Scientist: A loop phenylalanine marks this site on the DUF6876 domain-containing protein from Acaryochloris thomasi RCC1774.

The target is: MKPKELEQRLRQFQPSPTRHRHFTGLLYTDGILYIIEKLEIEWLVLAIATHQKGTSITASKELQQFQCWKFHNGSTPVLFCYRDRLNTSPEFGRQVRATAFPLPELELFVVEGCLMLPSEYEGS

The starting 63-residue minibinder is: MSKEIKELFKIMEDVADKHPTRPQILKIVDLIIKAAIIVGFSLEEVKVLENAFMDYAKEELNK

Structure prediction before any mutation:
């Protein structure tokens, strides 16, 4: 699938009450199910899920209500977590080693324990 | 490395004949290992995933 077609497809997902349960306990939407199945990026979901158990998130009610995750794909891929959509100062950042992800970046939200695409977030 | 991973395999063998199925268990282990390599998970992060799997398996066994 071409990058522009993928980006357009991801924007077509809409808010929905449907929730899937990952084995890690993290809930996720139809949009996340799509990218897991089509792009084989469950490693990203696992990375986000491990951080839900970390003290920086478990000690913060603000982060438990809303997190903005940004994956920057490039020569040095990095994953950032922000407490808001302004992305001014990350709460956490880490390098990842290798990825075949077709987009230059991916933005995801975790909203009250549910991982979703931005197009699936009703608070926009 | 070896102790935590061996414990995970032991527990998965104990669950595999009941539910989830053995192929589903092996797939989850494979995903954890692949993610650890790709992301560079620490032993602590692998333990978090092991504990999450244990909770999942216990819930499935209690159904």
């Amino acid at each position: 699938m071409k990058p522009k077609e993928l980006e357009q497809r991801l924007r077509q997902f809409q808010p929905s009450p449907t929730r899937h349960r990952h084995f890690t306990g993290l809930l996720y939407t139809d949009g996340i199910l799509y990218i897991i199945e089509k792009l084989e990026i469950e490693w990203l979901v696992l990375a986000i899920a491990t951080h839900q158990k970390g003290t920086s998130i478990t000690a913060s009610k603000e982060l438990q209500q809303f997190q903005c995750w940004k994956f920057h794909n490039g020569s040095t891929p990095v994953l950032f977590c922000y407490r808001d959509r302004l992305n001014t100062s990350p709460e956490f950042g880490r390098q990842v080693r290798a990825t075949a992800f077709p987009l230059p970046e991916l933005e995801l939200f975790v909203v009250e324990g549910c991982l979703m695409l931005p197009s699936e977030y009703e608070g926009s | 490395m070896s102790k935590e991973i061996k414990e995970l395999f032991k527990i998965m063998e104990d669950v595999a004949d009941k539910h989830p199925t053995r192929p589903q268990i092996l797939k989850i282990v494979d995903l954890i290992i692949k993610a650890a390599i790709i992301v560079g998970f620490s032993l602590e992060e692998v333990k978090v995933l092991e504990n999450a799997f244990m909770d999942y398996a216990k819930e499935e066994l209690n159904k």

How do they meet?

Colleague: The binder's second and third helices gather around that target residue, Phe23, and reach the target's Trp43, Leu46, Thr50, Arg94 and Arg97. All structures and binding effects here are computed predictions, not measurements.

Scientist: S42N+A57V changes a binder loop position and a third-helix position, neither in steady target contact. I claim it binds better. Agree or disagree?

Colleague: Agree, it is predicted to bind far better and becomes the working design. Neither new residue makes steady contact, and binder Ala52 leaves target Thr24. The contacts don't explain the gain, and neither substitution alone can be credited.

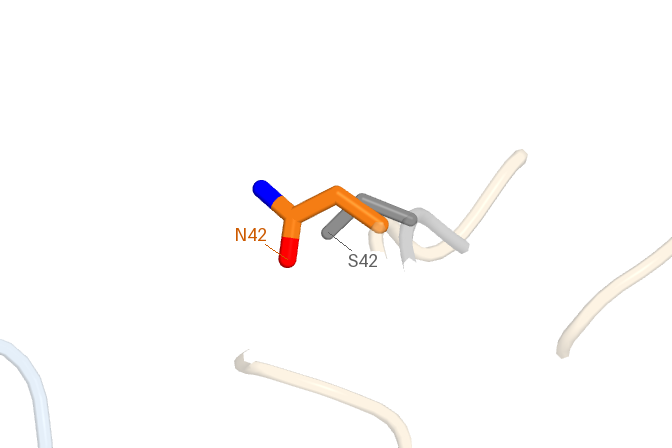
S42N, with no target residue near enough to draw; close-ups show old side chains gray, new ones orange and target residues blue. The close-ups each come from a single predicted structure, whose polar contacts are dashed; only those that persist from model to model count as bonds in the text.

Scientist: E45W replaces a glutamate touching target Thr50 and salt-bridging Arg94. True or false: it binds less tightly.

Colleague: True, predicted binding is far weaker. No reliable pose emerges, perhaps because the bulky, neutral ring cannot replace the charge pair.

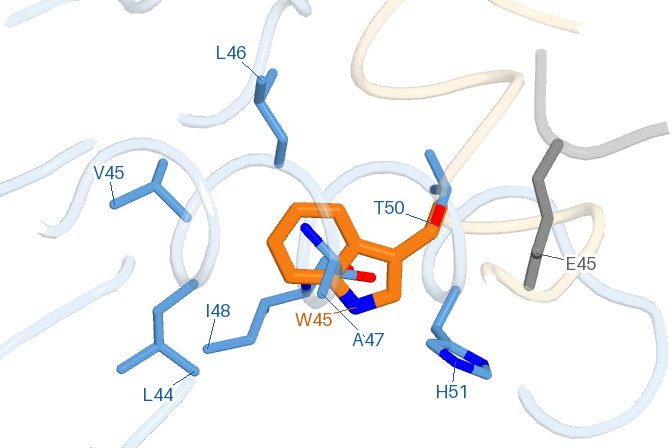
E45W laid onto the earlier pose, near target Ala47, Thr50 and His51.

Scientist: Is Y56P, replacing a third-helix ring against target Phe23, worse at binding?

Colleague: Yes, far worse in the prediction, with no settled placement. Proline probably disturbs the helix while removing the aromatic contact.

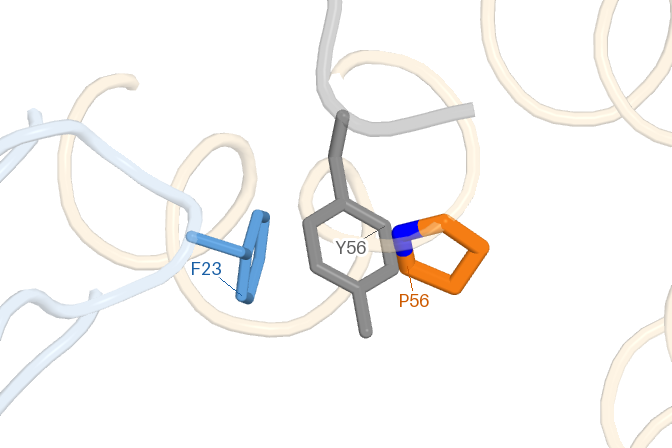
Y56P laid onto the earlier pose, beside target Phe23.

Scientist: Binder Phe53 only grazes target Phe23. Tell me whether F53L gains or loses affinity.

Colleague: It loses much of its predicted affinity, and its placement is uncertain. So slight a contact hardly explains that; the ring may support the binder's fold.

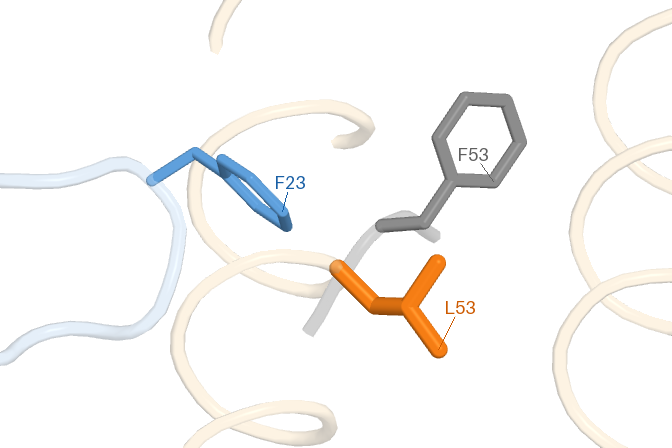
F53L laid onto the earlier pose, near target Phe23.

Scientist: V39Q changes a second-helix valine nestled against target Trp43, Ala47 and Arg94. Would you agree it binds better?

Colleague: No, it is modelled as far worse, without a dependable pose. A longer, polar side chain probably suits this largely hydrophobic patch poorly.

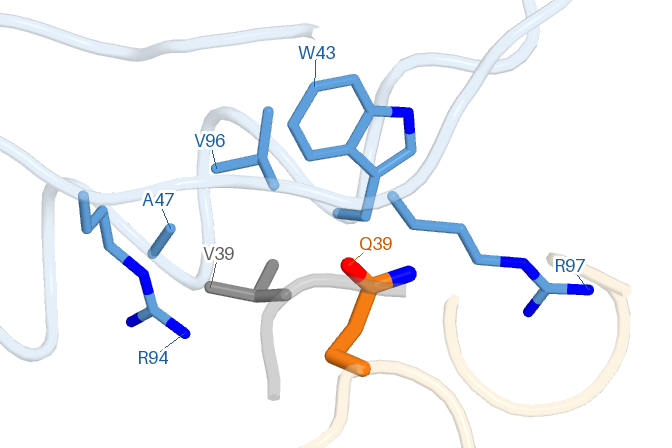
V39Q among target Trp43, Ala47 and Arg94.

Scientist: L31Y replaces a second-helix leucine touching target Glu42 and Leu46. True or false: binding weakens.

Colleague: False; predicted binding tightens, making this the working design. Tyrosine keeps only Glu42, and binder Glu45 leaves target Thr50. A more polar residue may suit this spot.

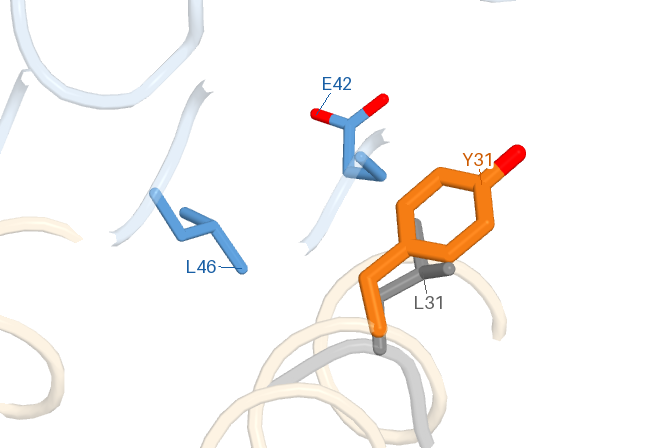
L31Y beside target Glu42 and Leu46.

Scientist: Is I28V, shortening a second-helix contact with target Phe23, worse?

Colleague: No, it is predicted to be equivalent and isn't kept. Valine still reaches Phe23, so the extra carbon seems dispensable. Binder Ile37 adds contact with target Arg97.

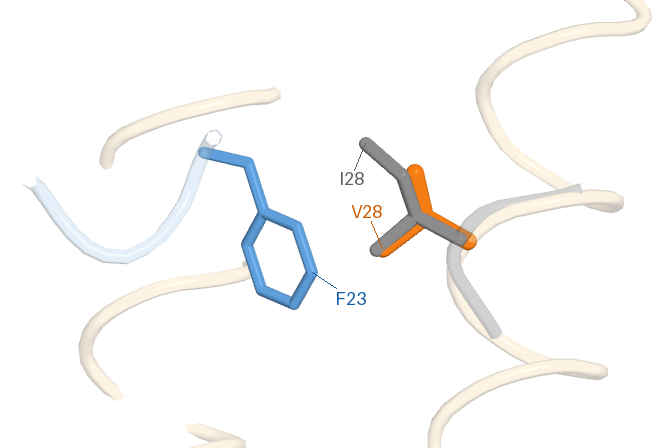
I28V beside target Phe23.

Scientist: Binder Leu49, in the third helix, rests on target Thr50. Does L49V gain or lose affinity?

Colleague: Neither; computed affinity is about unchanged, so leucine stays. Valine touches target Phe23, Leu46 and Thr50, but binder Phe41 loses Thr50, possibly offsetting the gains.

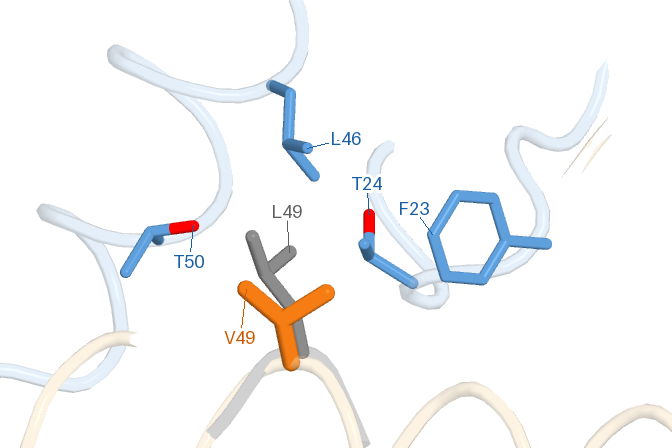
L49V among target Phe23, Thr24, Leu46 and Thr50.

Scientist: Binder Ile38 touches target Trp43 and hydrogen-bonds to Arg97, backbone to backbone. True or false: I38M binds less tightly.

Colleague: True, far less tightly by prediction. Yet methionine keeps both interactions and adds packing against Arg97, so the contacts don't explain it. Its flexibility might be costly.

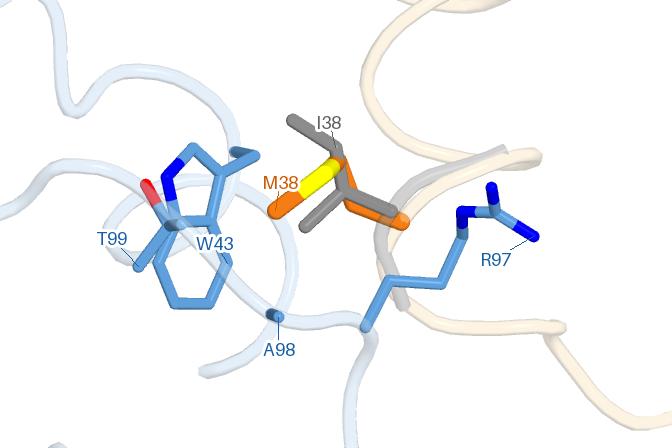
I38M near target Trp43, Arg97 and Thr99.

Scientist: Is Y56K, swapping the ring against target Phe23 for lysine, worse?

Colleague: Yes, it is expected to bind far worse. Lysine scarcely reaches Phe23, and binder Ala52 loses it too. New contacts near the binder's amino terminus apparently cannot replace the aromatic packing.

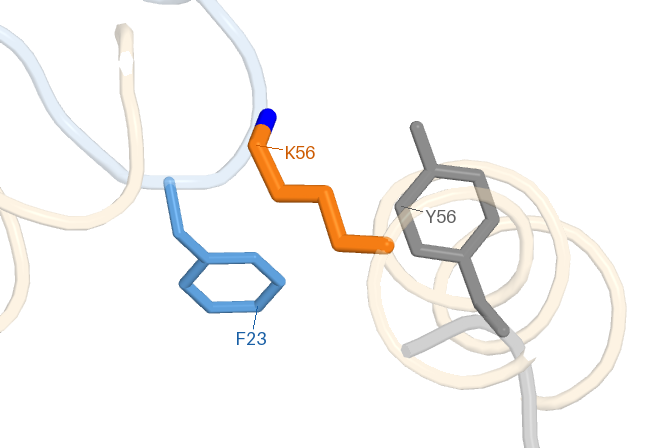
Y56K near target Phe23, with the old binder laid onto the new pose.

Scientist: I28F+I32L changes two isoleucines lying against target Phe23. Does affinity rise or fall?

Colleague: Predicted affinity falls sharply. Binder Phe28 keeps that contact, but Leu32 merely brushes target Leu46, which binder Ala35 loses. The packing seems distorted, though either substitution could be responsible.

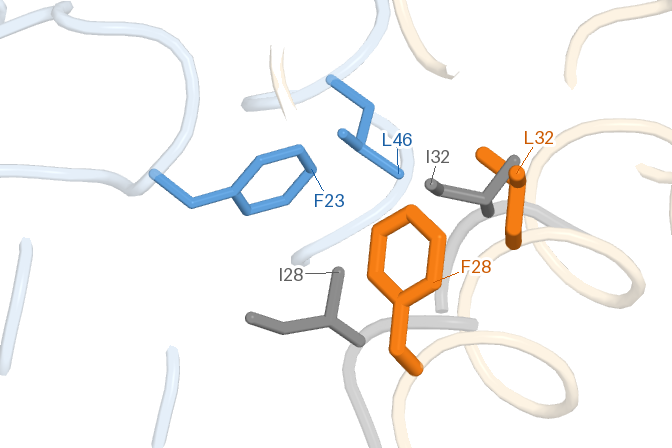
I28F+I32L beside target Phe23 and Leu46.

Scientist: I32H+A52V alters two residues touching target Phe23 in the working design. Suppose I call this mutant better. Agree?

Colleague: Disagree; it is modelled as far worse, with no trustworthy pose. Histidine's polarity, valine's bulk or both might upset the hydrophobic cluster.

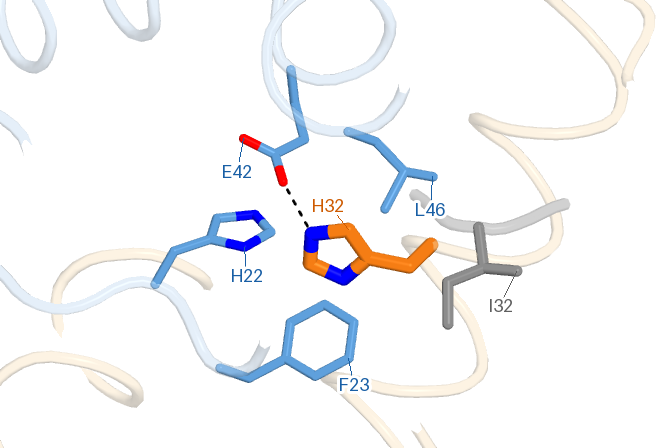
I32H near target His22, Phe23, Glu42 and Leu46.

Scientist: Y31D replaces the tyrosine against target Glu42. True or false: it binds less tightly.

Colleague: False; it is predicted to bind more tightly and becomes the working design. Aspartate touches Glu42 despite their like charges, which doesn't explain a gain. Binder Val39 adds a backbone hydrogen bond to target Arg94, which may help.

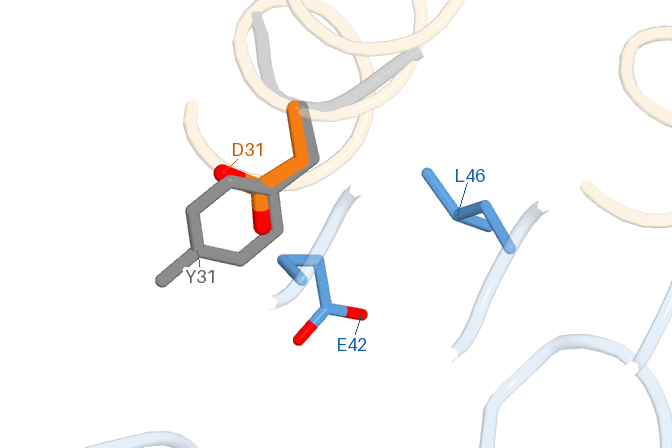
Y31D beside target Glu42 and Leu46.

Scientist: Binder Phe53 still only skims target Phe23. Is F53L worse in this background?

Colleague: Yes, again far worse in predicted binding, with no clear pose. That fits a structural role for the ring.

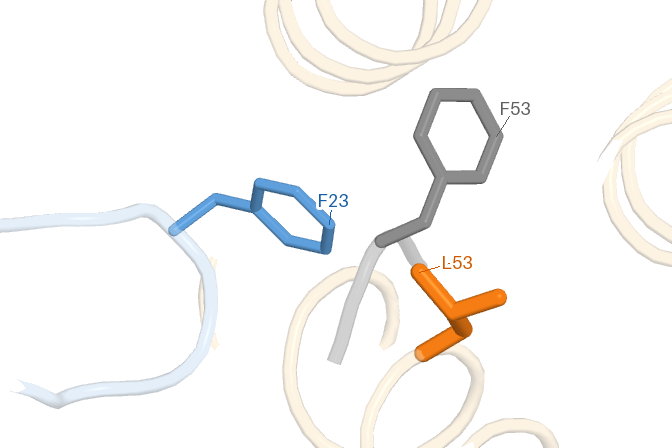
F53L near target Phe23.

Scientist: D31Y+E45I replaces the aspartate against target Glu42 and the glutamate paired with Arg94. Does it gain or lose affinity?

Colleague: It loses heavily in the prediction. Tyrosine reaches target His22, Phe23, Glu42 and Leu46, while isoleucine meets Thr50 and His51. The salt bridge disappears, and binder Val39 and Phe41 lose packing. Those losses probably matter, but this also undoes a favorable substitution, so E45I cannot take all the blame.

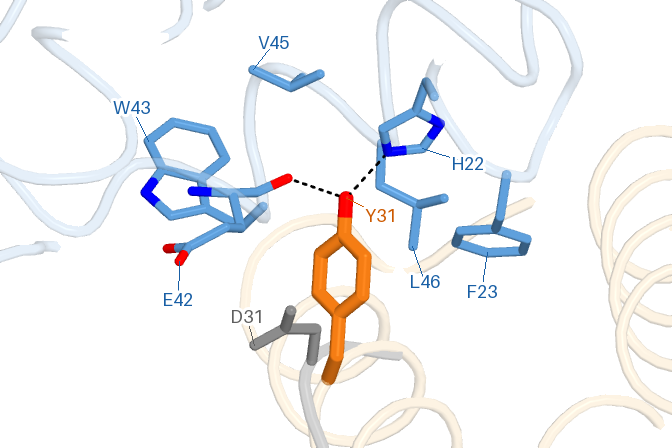
D31Y among target His22, Phe23, Glu42 and Leu46.

Scientist: A52L enlarges a third-helix alanine touching target Phe23. I say it binds better. Agree or disagree?

Colleague: Disagree; predicted binding is about equal, and alanine stays. Leucine meets target Thr24 and Lys53 instead, apparently an even trade.

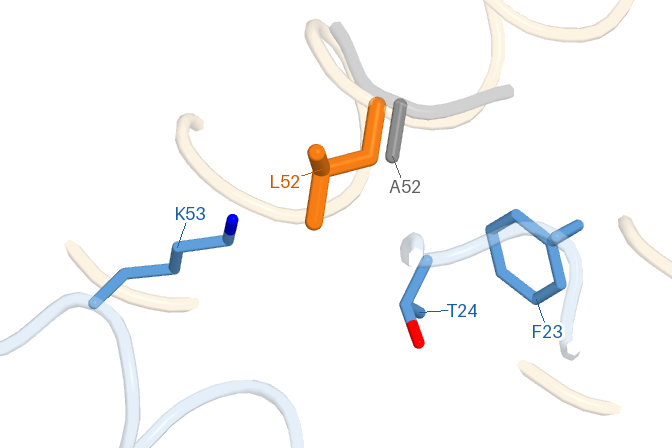
A52L near target Phe23, Thr24 and Lys53.

Scientist: I28L+L49I changes residues touching target Phe23 and Thr50, respectively. True or false: binding weakens.

Colleague: False; modelled binding is roughly equal, and neither substitution is kept. Leucine holds Phe23, while isoleucine trades Thr50 for target Phe23 and Leu46, probably preserving similar hydrophobic coverage.

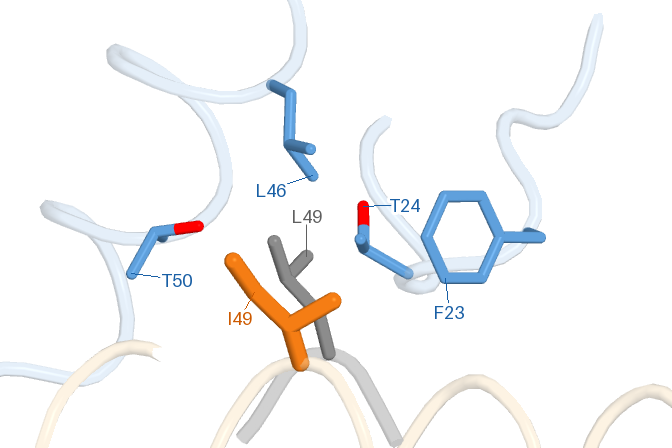
L49I among target Phe23, Thr24, Leu46 and Thr50.

Scientist: Is I38V, trimming the residue that meets target Trp43 and the Arg97 backbone, worse?

Colleague: No, it is computed to be equivalent, so isoleucine stays. Both interactions persist. Valine, unlike methionine, shares isoleucine's branching near the backbone, which may be what matters.

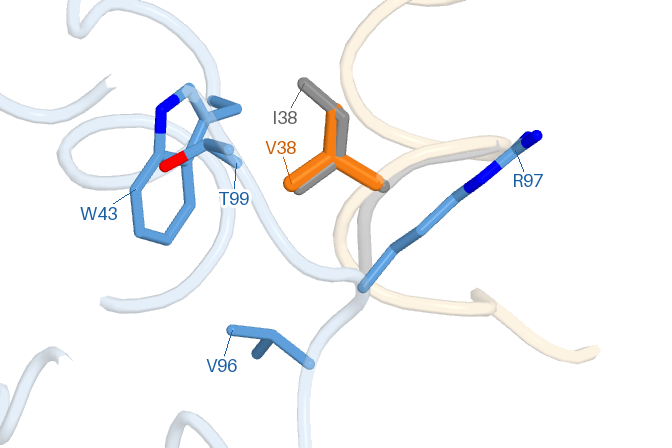
I38V near target Trp43, Val96 and Arg97.

Scientist: Which design is best overall?

Colleague: The one carrying L31D+S42N+A57V, with a confidently modelled interface and far better predicted binding than the start: MSKEIKELFKIMEDVADKHPTRPQILKIVDDIIKAAIIVGFNLEEVKVLENAFMDYVKEELNK

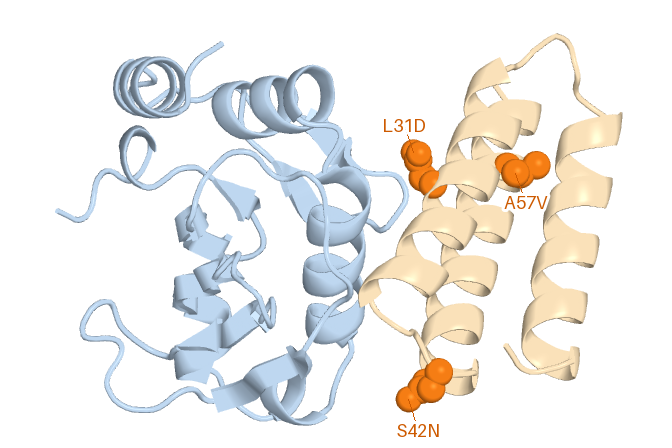
The final complex, target pale blue and binder pale orange, with side chains changed by L31D+S42N+A57V as orange spheres.

Scientist: So what does this target want from a binder?

Colleague: The predictions favor hydrophobic cover for target Phe23 from binder Ile28, Ile32, Ala52 and aromatic Tyr56, with Phe53 retained nearby. Target Trp43 suits branched hydrophobic residues at binder positions 38 and 39, and binder Ala35 and Phe41 cover target Leu46. Binder Glu45 pairs with target Arg94, while backbone hydrogen bonds hold Arg97.

Within the binder, they prefer aspartate over tyrosine over leucine at 31, and Asn42 together with Val57, though contacts explain neither preference well. Positions 28, 49 and 52 tolerate modest aliphatic swaps. They argue against removing the rings at 53 or 56, replacing the acid at 45 with a hydrophobic residue, or putting methionine at 38 or glutamine at 39. Changing Ile32 also looks risky, though that evidence comes only from double mutants.